Minibinder design against an RBBP9/YdeN family alpha/beta hydrolase from Oxalobacteraceae

Target sequence: MNQSFNPFRIVILPGLGNSGSRHWQTHWQTHWGQAHPSWRRVEHQEWITPKAEDWIANLQQALDESTMPTILVAHSLACVLTARWALQHSGPVAGAFLVAPSDVDAPGFPEGTSGFKPMPMNRLPFPSMLVASTNDFYASEERSRAFAEAWGSELVVLGARDHIGEAANLGMWPEGMALLERFAAGLTK

Starting binder: SKKKAYKILYSMLEYVARGEGNPDARKKDPEKIKEYLKLLEKFYKKGWITEKGYKKFKKILEEYL

All structures and binding outcomes here were predicted by computation, and none was measured.

Round 1. Changing binder Asn22 to Asp and Gly53 to Glu ranked higher than the starting design, and this became the reference. Loop residue Asp22 kept asparagine's backbone hydrogen bond to target Gly17 and its packing against Asn18, Ser19 and Gly20, while binder Asp24 lost its hydrogen bonds to target Ser21. Position 53 made no steady contact either way. The contacts did not explain the gain, though glutamate may have steadied helix 4 better than glycine.

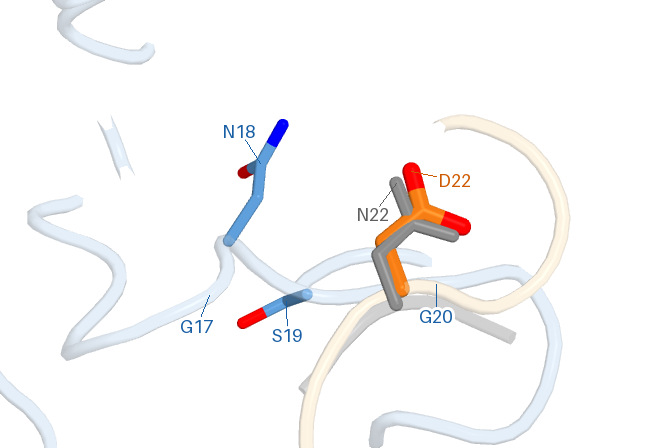
Asn22 to Asp beside target Gly17 to Gly20, with the old side chain gray, the new one orange and target residues blue. These views use one predicted model apiece and draw its polar contacts as dashes; the discussion ignores those that don't recur across predictions.

Round 2. With Arg18 to Ala, Glu20 to Gln and Asp22 to Ser, the binder ranked far lower and could not be placed confidently. Arg18 had lain against target Phe137 and Tyr138, while Glu20 had touched target His163 and hydrogen-bonded to the Glu166 backbone. Shortening the arginine probably cost aromatic packing, but any of these substitutions could have contributed.

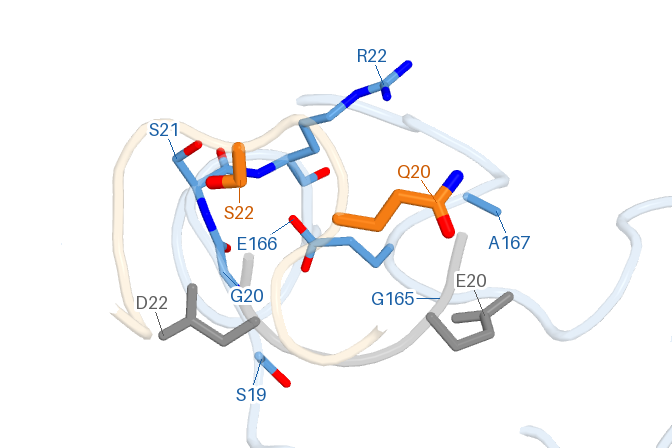
Glu20 to Gln and Asp22 to Ser, overlaid on the reference pose near target Ser19 and Glu166.

Round 3. Tyr15 to Phe, Glu20 to Gln and Asp22 to Asn gave much weaker predicted binding, with no reliable pose. In helix 1, Tyr15 had hydrogen-bonded to the backbone of target Leu16 and packed against Leu16, Pro110 and Tyr138. Phenylalanine lacks the hydroxyl for that bond, and glutamine may accept the Glu166 backbone bond less well than glutamate. Neither effect was isolated.

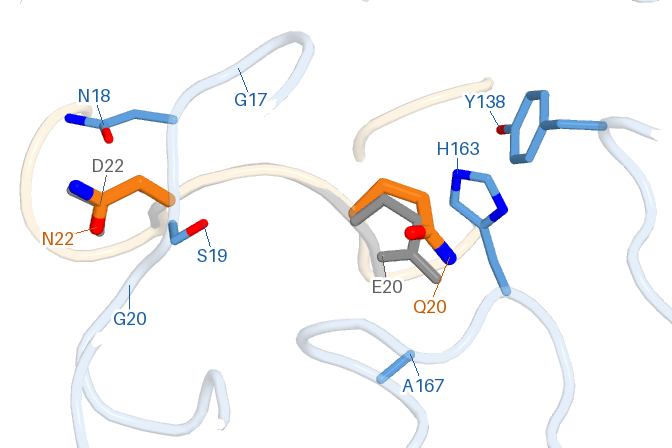
Asp22 to Asn and Glu20 to Gln near target Gly17, Asn18 and His163.

Round 4. The combination of Ile8 to Trp, Gly19 to Leu and Pro23 to Ala ranked far lower, and its placement was uncertain. Ile8 had rested on target Glu111 and Gly112, Gly19 had shared a backbone hydrogen bond with target Ala167, and Pro23 had touched target Glu166 in the starting design. Tryptophan may have been too bulky, or leucine may have disfavored a turn that glycine allowed.

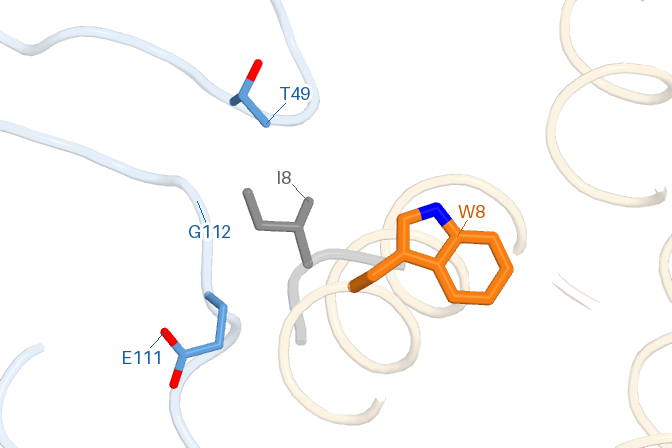
Ile8 to Trp, overlaid on the reference pose near target Thr49, Glu111 and Gly112.

Round 5. Predicted binding was stronger with Tyr15 to Phe, Ala25 to Ile and Arg26 to Tyr, and all were carried forward. Phe15 kept target Leu16 and Tyr138, giving up Pro110 and the hydrogen bond. Helix 2 gained contacts where it had lacked steady ones: Ile25 reached target Gly17, Asn18, Trp47 and Ile48, and Tyr26 also met Ile48. Binder Lys7 settled against target Glu111. The added hydrophobic packing plausibly outweighed the lost bond, and Phe15 now looked a less likely cause of the drop in round 3.

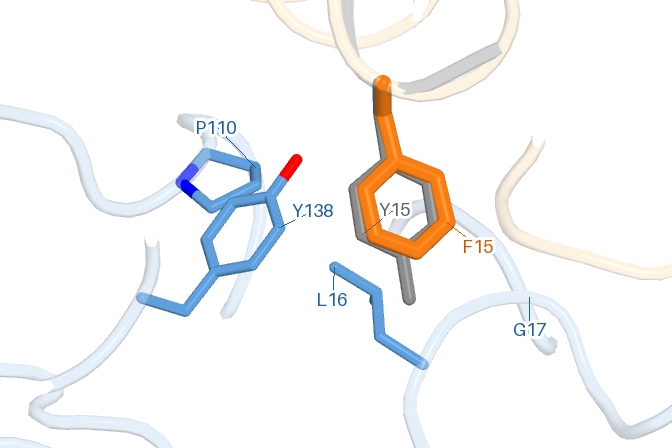
Tyr15 to Phe among target Leu16, Gly17, Pro110 and Tyr138.

Round 6. Lys7 to His, Ile8 to Phe and Arg18 to Glu ranked far below the reference. His7 still touched target Glu111, but Phe8 lost Glu111 and Gly112, and Glu18 lost Phe137 and Tyr138. Binder Ser11 no longer packed on Glu111, and Glu20 lost its bond to the target's Glu166 backbone. A new salt bridge from binder Lys32 to target Glu46 evidently did not offset this loosening along helix 1 and the loop.

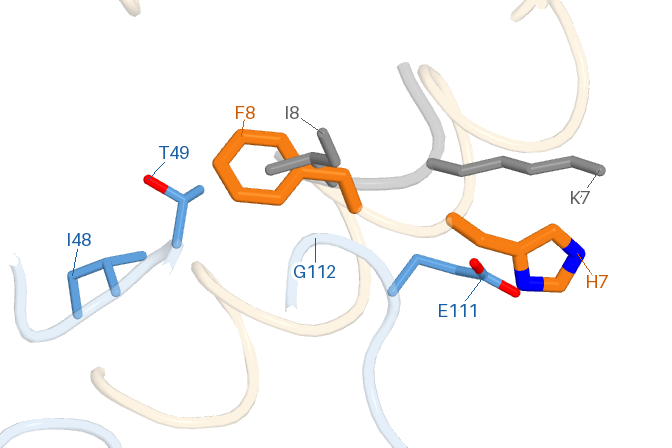
Lys7 to His and Ile8 to Phe near target Ile48, Glu111 and Gly112.

Round 7. Substituting Gly21 to Asp, Asp22 to Thr and Ile25 to Val made predicted binding much weaker and left no trustworthy pose. Gly21 had only grazed target Leu16, Gly17, Asn18 and Glu166. A side chain there, or branched threonine next door, may have distorted the loop that bonded to Gly17, while valine offered less reach toward target Trp47 and Ile48.

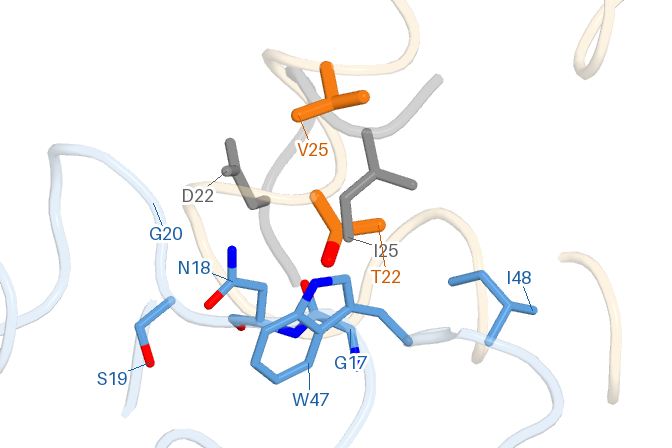
Ile25 to Val and Asp22 to Thr, overlaid on the reference pose near target Gly17, Trp47 and Ile48.

Round 8. Phe15 to Tyr, Asp22 to Asn and Ile25 to Val ranked far lower, again without a dependable pose. The first two restored starting residues that had contacted target Leu16 and Gly17, so suspicion fell on Val25. Yet the starting design had docked with the even smaller alanine there, so lost bulk alone was an incomplete explanation.

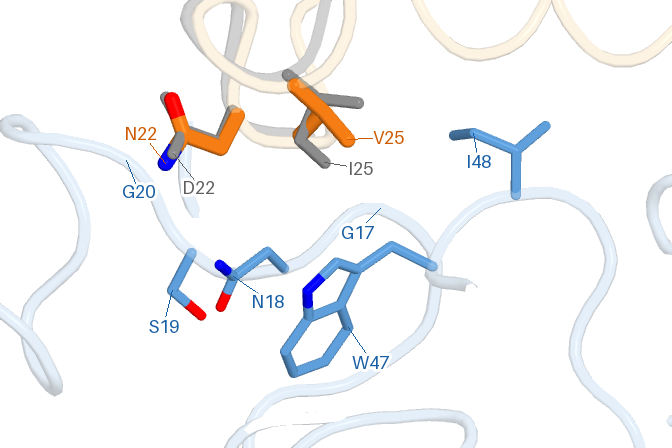
Asp22 to Asn and Ile25 to Val near target Asn18, Trp47 and Ile48.

Round 9. The single substitution Tyr64 to Leu ranked higher and became the reference. Neither residue touched the target steadily from this position at the end of helix 4. Any benefit was presumably indirect, perhaps through the binder's own packing.

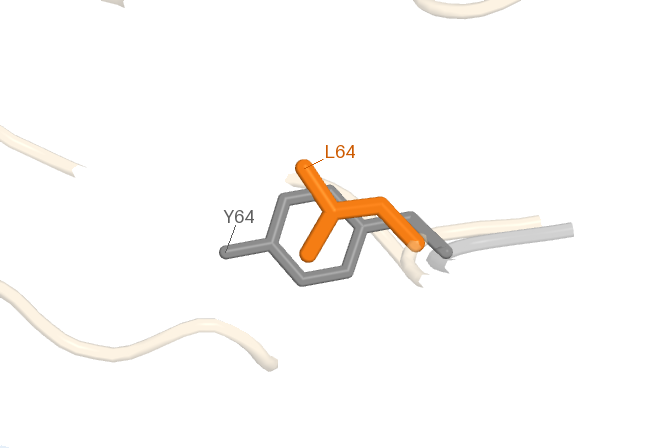
Tyr64 to Leu, with no target residue close enough to draw.

Round 10. Tyr6 to Phe, Pro23 to Lys and Lys52 to Glu together strengthened predicted binding and were kept. These positions, in helices 1, 2 and 4, had no steady target contact just before or after the change. Binder Asp22, however, gained a hydrogen bond to target Asn18. Replacing the neighboring proline may have let the loop adjust, though no substitution was tested alone.

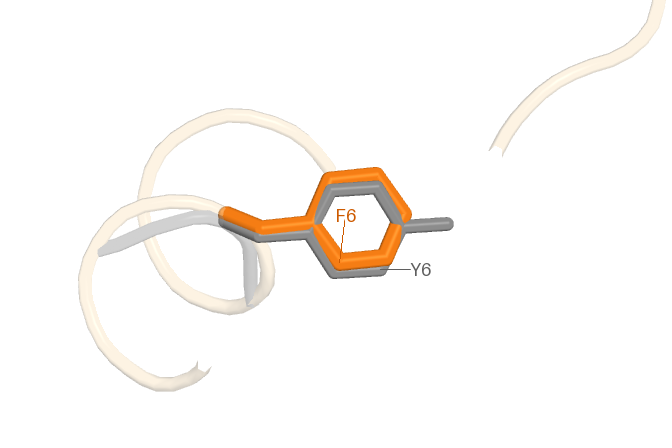
Tyr6 to Phe, with no target residue within drawing range.

Round 11. The variant carrying Lys7 to His, Ser11 to Arg and Glu20 to Gln ranked far lower. His7 scarcely reached target Glu111. Ser11 had packed on target Pro110 and Glu111 and hydrogen-bonded to the Glu111 backbone, whereas the long Arg11 lay against Gly108 and Pro110 without that bond. Gln20 kept target His163 but lost the Glu166 backbone bond, and binder Asp22 lost its bond to Asn18. Short or well-placed polar groups appeared to matter at these anchors.

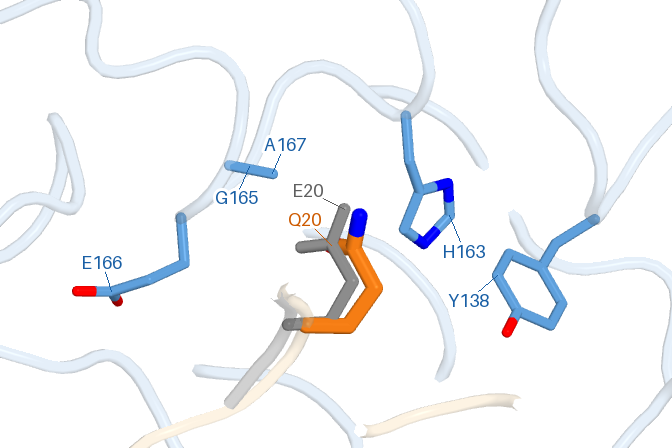
Glu20 to Gln near target Tyr138, His163 and Glu166.

Round 12. Predicted binding was much weaker after Ile8 to Met, Asp22 to Ser and Tyr26 to Phe. Met8 held only target Gly112, and binder Lys7 also lost Glu111. Ser22 kept the Gly17 backbone bond and Asn18 packing but lost the Asn18 hydrogen bond and contact with Ser19 and Gly20. Phe26 still met target Ile48, making positions 8 and 22 the likelier causes.

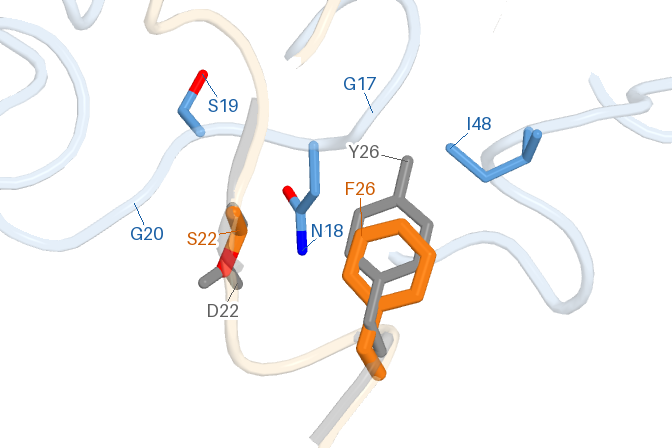
Asp22 to Ser and Tyr26 to Phe near target Asn18, Ser19 and Ile48.

Round 13. On its own, Ile25 to His ranked lower. Isoleucine had packed against target Gly17, Trp47 and Ile48, but histidine made no steady contact, and binder Asp22 lost its bond to Asn18. This largely hydrophobic patch seemed to suit an aliphatic side chain better than a polar ring.

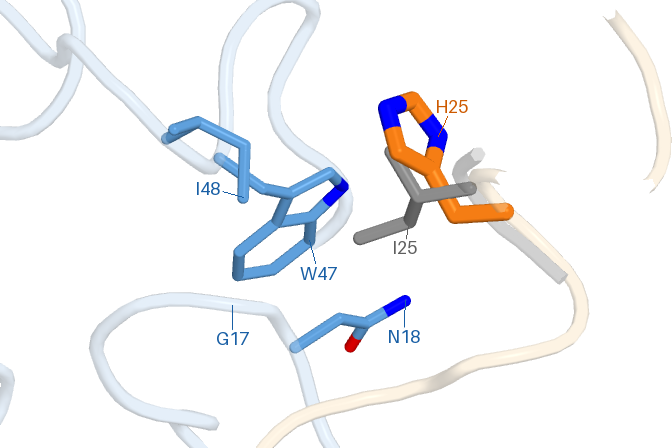
Ile25 to His beside target Gly17, Asn18, Trp47 and Ile48.

Round 14. Pairing Arg18 to Pro with Gly19 to Asp ranked far lower and yielded no convincing placement. Proline could have disrupted the end of helix 1 while removing the long side chain that covered target Phe137 and Tyr138. Aspartate may also have strained the turn that bonded to target Ala167.

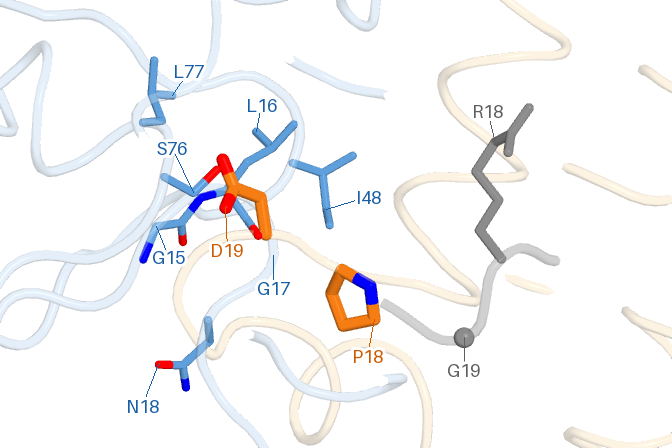
Arg18 to Pro and Gly19 to Asp, overlaid on the reference pose near target Leu16, Gly17 and Ser76.

Round 15. Met12 to Gln, Tyr44 to Lys and Trp48 to Tyr weakened predicted binding. Gln12 still touched target Ile48, and binder positions 44 and 48 stayed without steady contacts, so the contacts gave no clear cause. Polar glutamine may have been a poorer partner for isoleucine, or the other changes may have unsettled the fold.

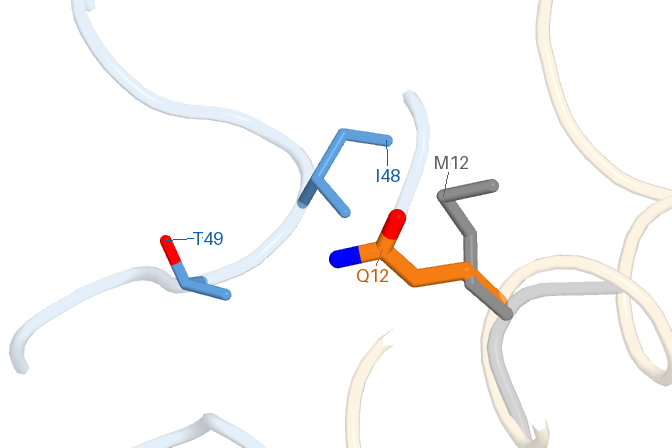
Met12 to Gln beside target Ile48 and Thr49.

Round 16. With Phe15 to Tyr, Gly19 to Arg and Asp22 to Leu, the design ranked far lower and its position was unresolved. Leucine could not supply aspartate's side-chain hydrogen bonding near target Asn18, and arginine replaced the flexible glycine beside Ala167. Tyrosine had been accommodated against target Leu16 earlier, so the loop substitutions were more suspect.

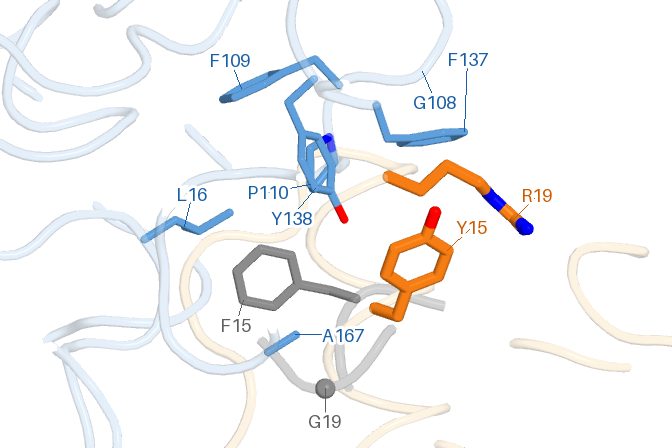
Phe15 to Tyr and Gly19 to Arg, overlaid on the reference pose near target Leu16, Tyr138 and Ala167.

The best design came from round 10 and combined the substitutions of rounds 1, 5, 9 and 10. It ranked far higher than the start and had a confident predicted interface.

Final binder: SKKKAFKILYSMLEFVARGEGDKDIYKKDPEKIKEYLKLLEKFYKKGWITEEEYKKFKKILEELL

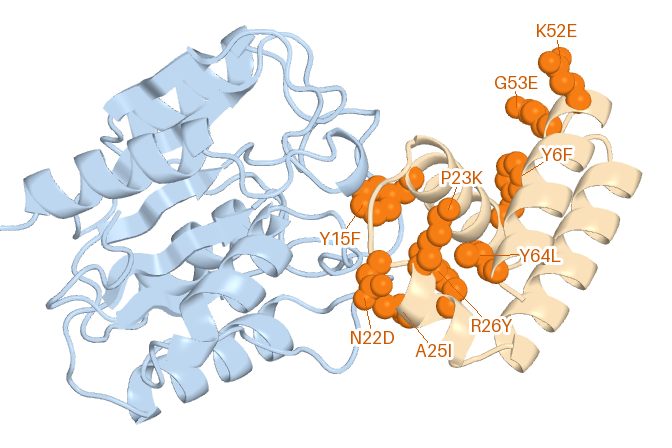
The final complex, with the target pale blue, the binder pale orange and side chains differing from the start as orange spheres.

Along binder helix 1, the predictions favored Lys7, branched Ile8 and small, hydrogen-bonding Ser11 against the target's Pro110 to Gly112 stretch. They also favored aromatic Phe15 on target Leu16 and Tyr138, and long Arg18 across Phe137 and Tyr138. Around target Ile48 they preferred nonpolar surface from Met12, Ile25 and the ring of Tyr26, with the isolated change at position 25 giving the clearest evidence.

In the binder loop, the preferred pattern was Gly19 against target Ala167, Glu20 bonded to the Glu166 backbone, Gly21 left small, and Asp22 engaging Gly17 and Asn18. The predictions argued against histidine at 25 and, less directly, against replacing the loop glycines, neutralizing Glu20, removing Arg18, enlarging Ser11 or putting aromatics at 8. Those latter changes were tested only in combination, so their individual costs remained uncertain.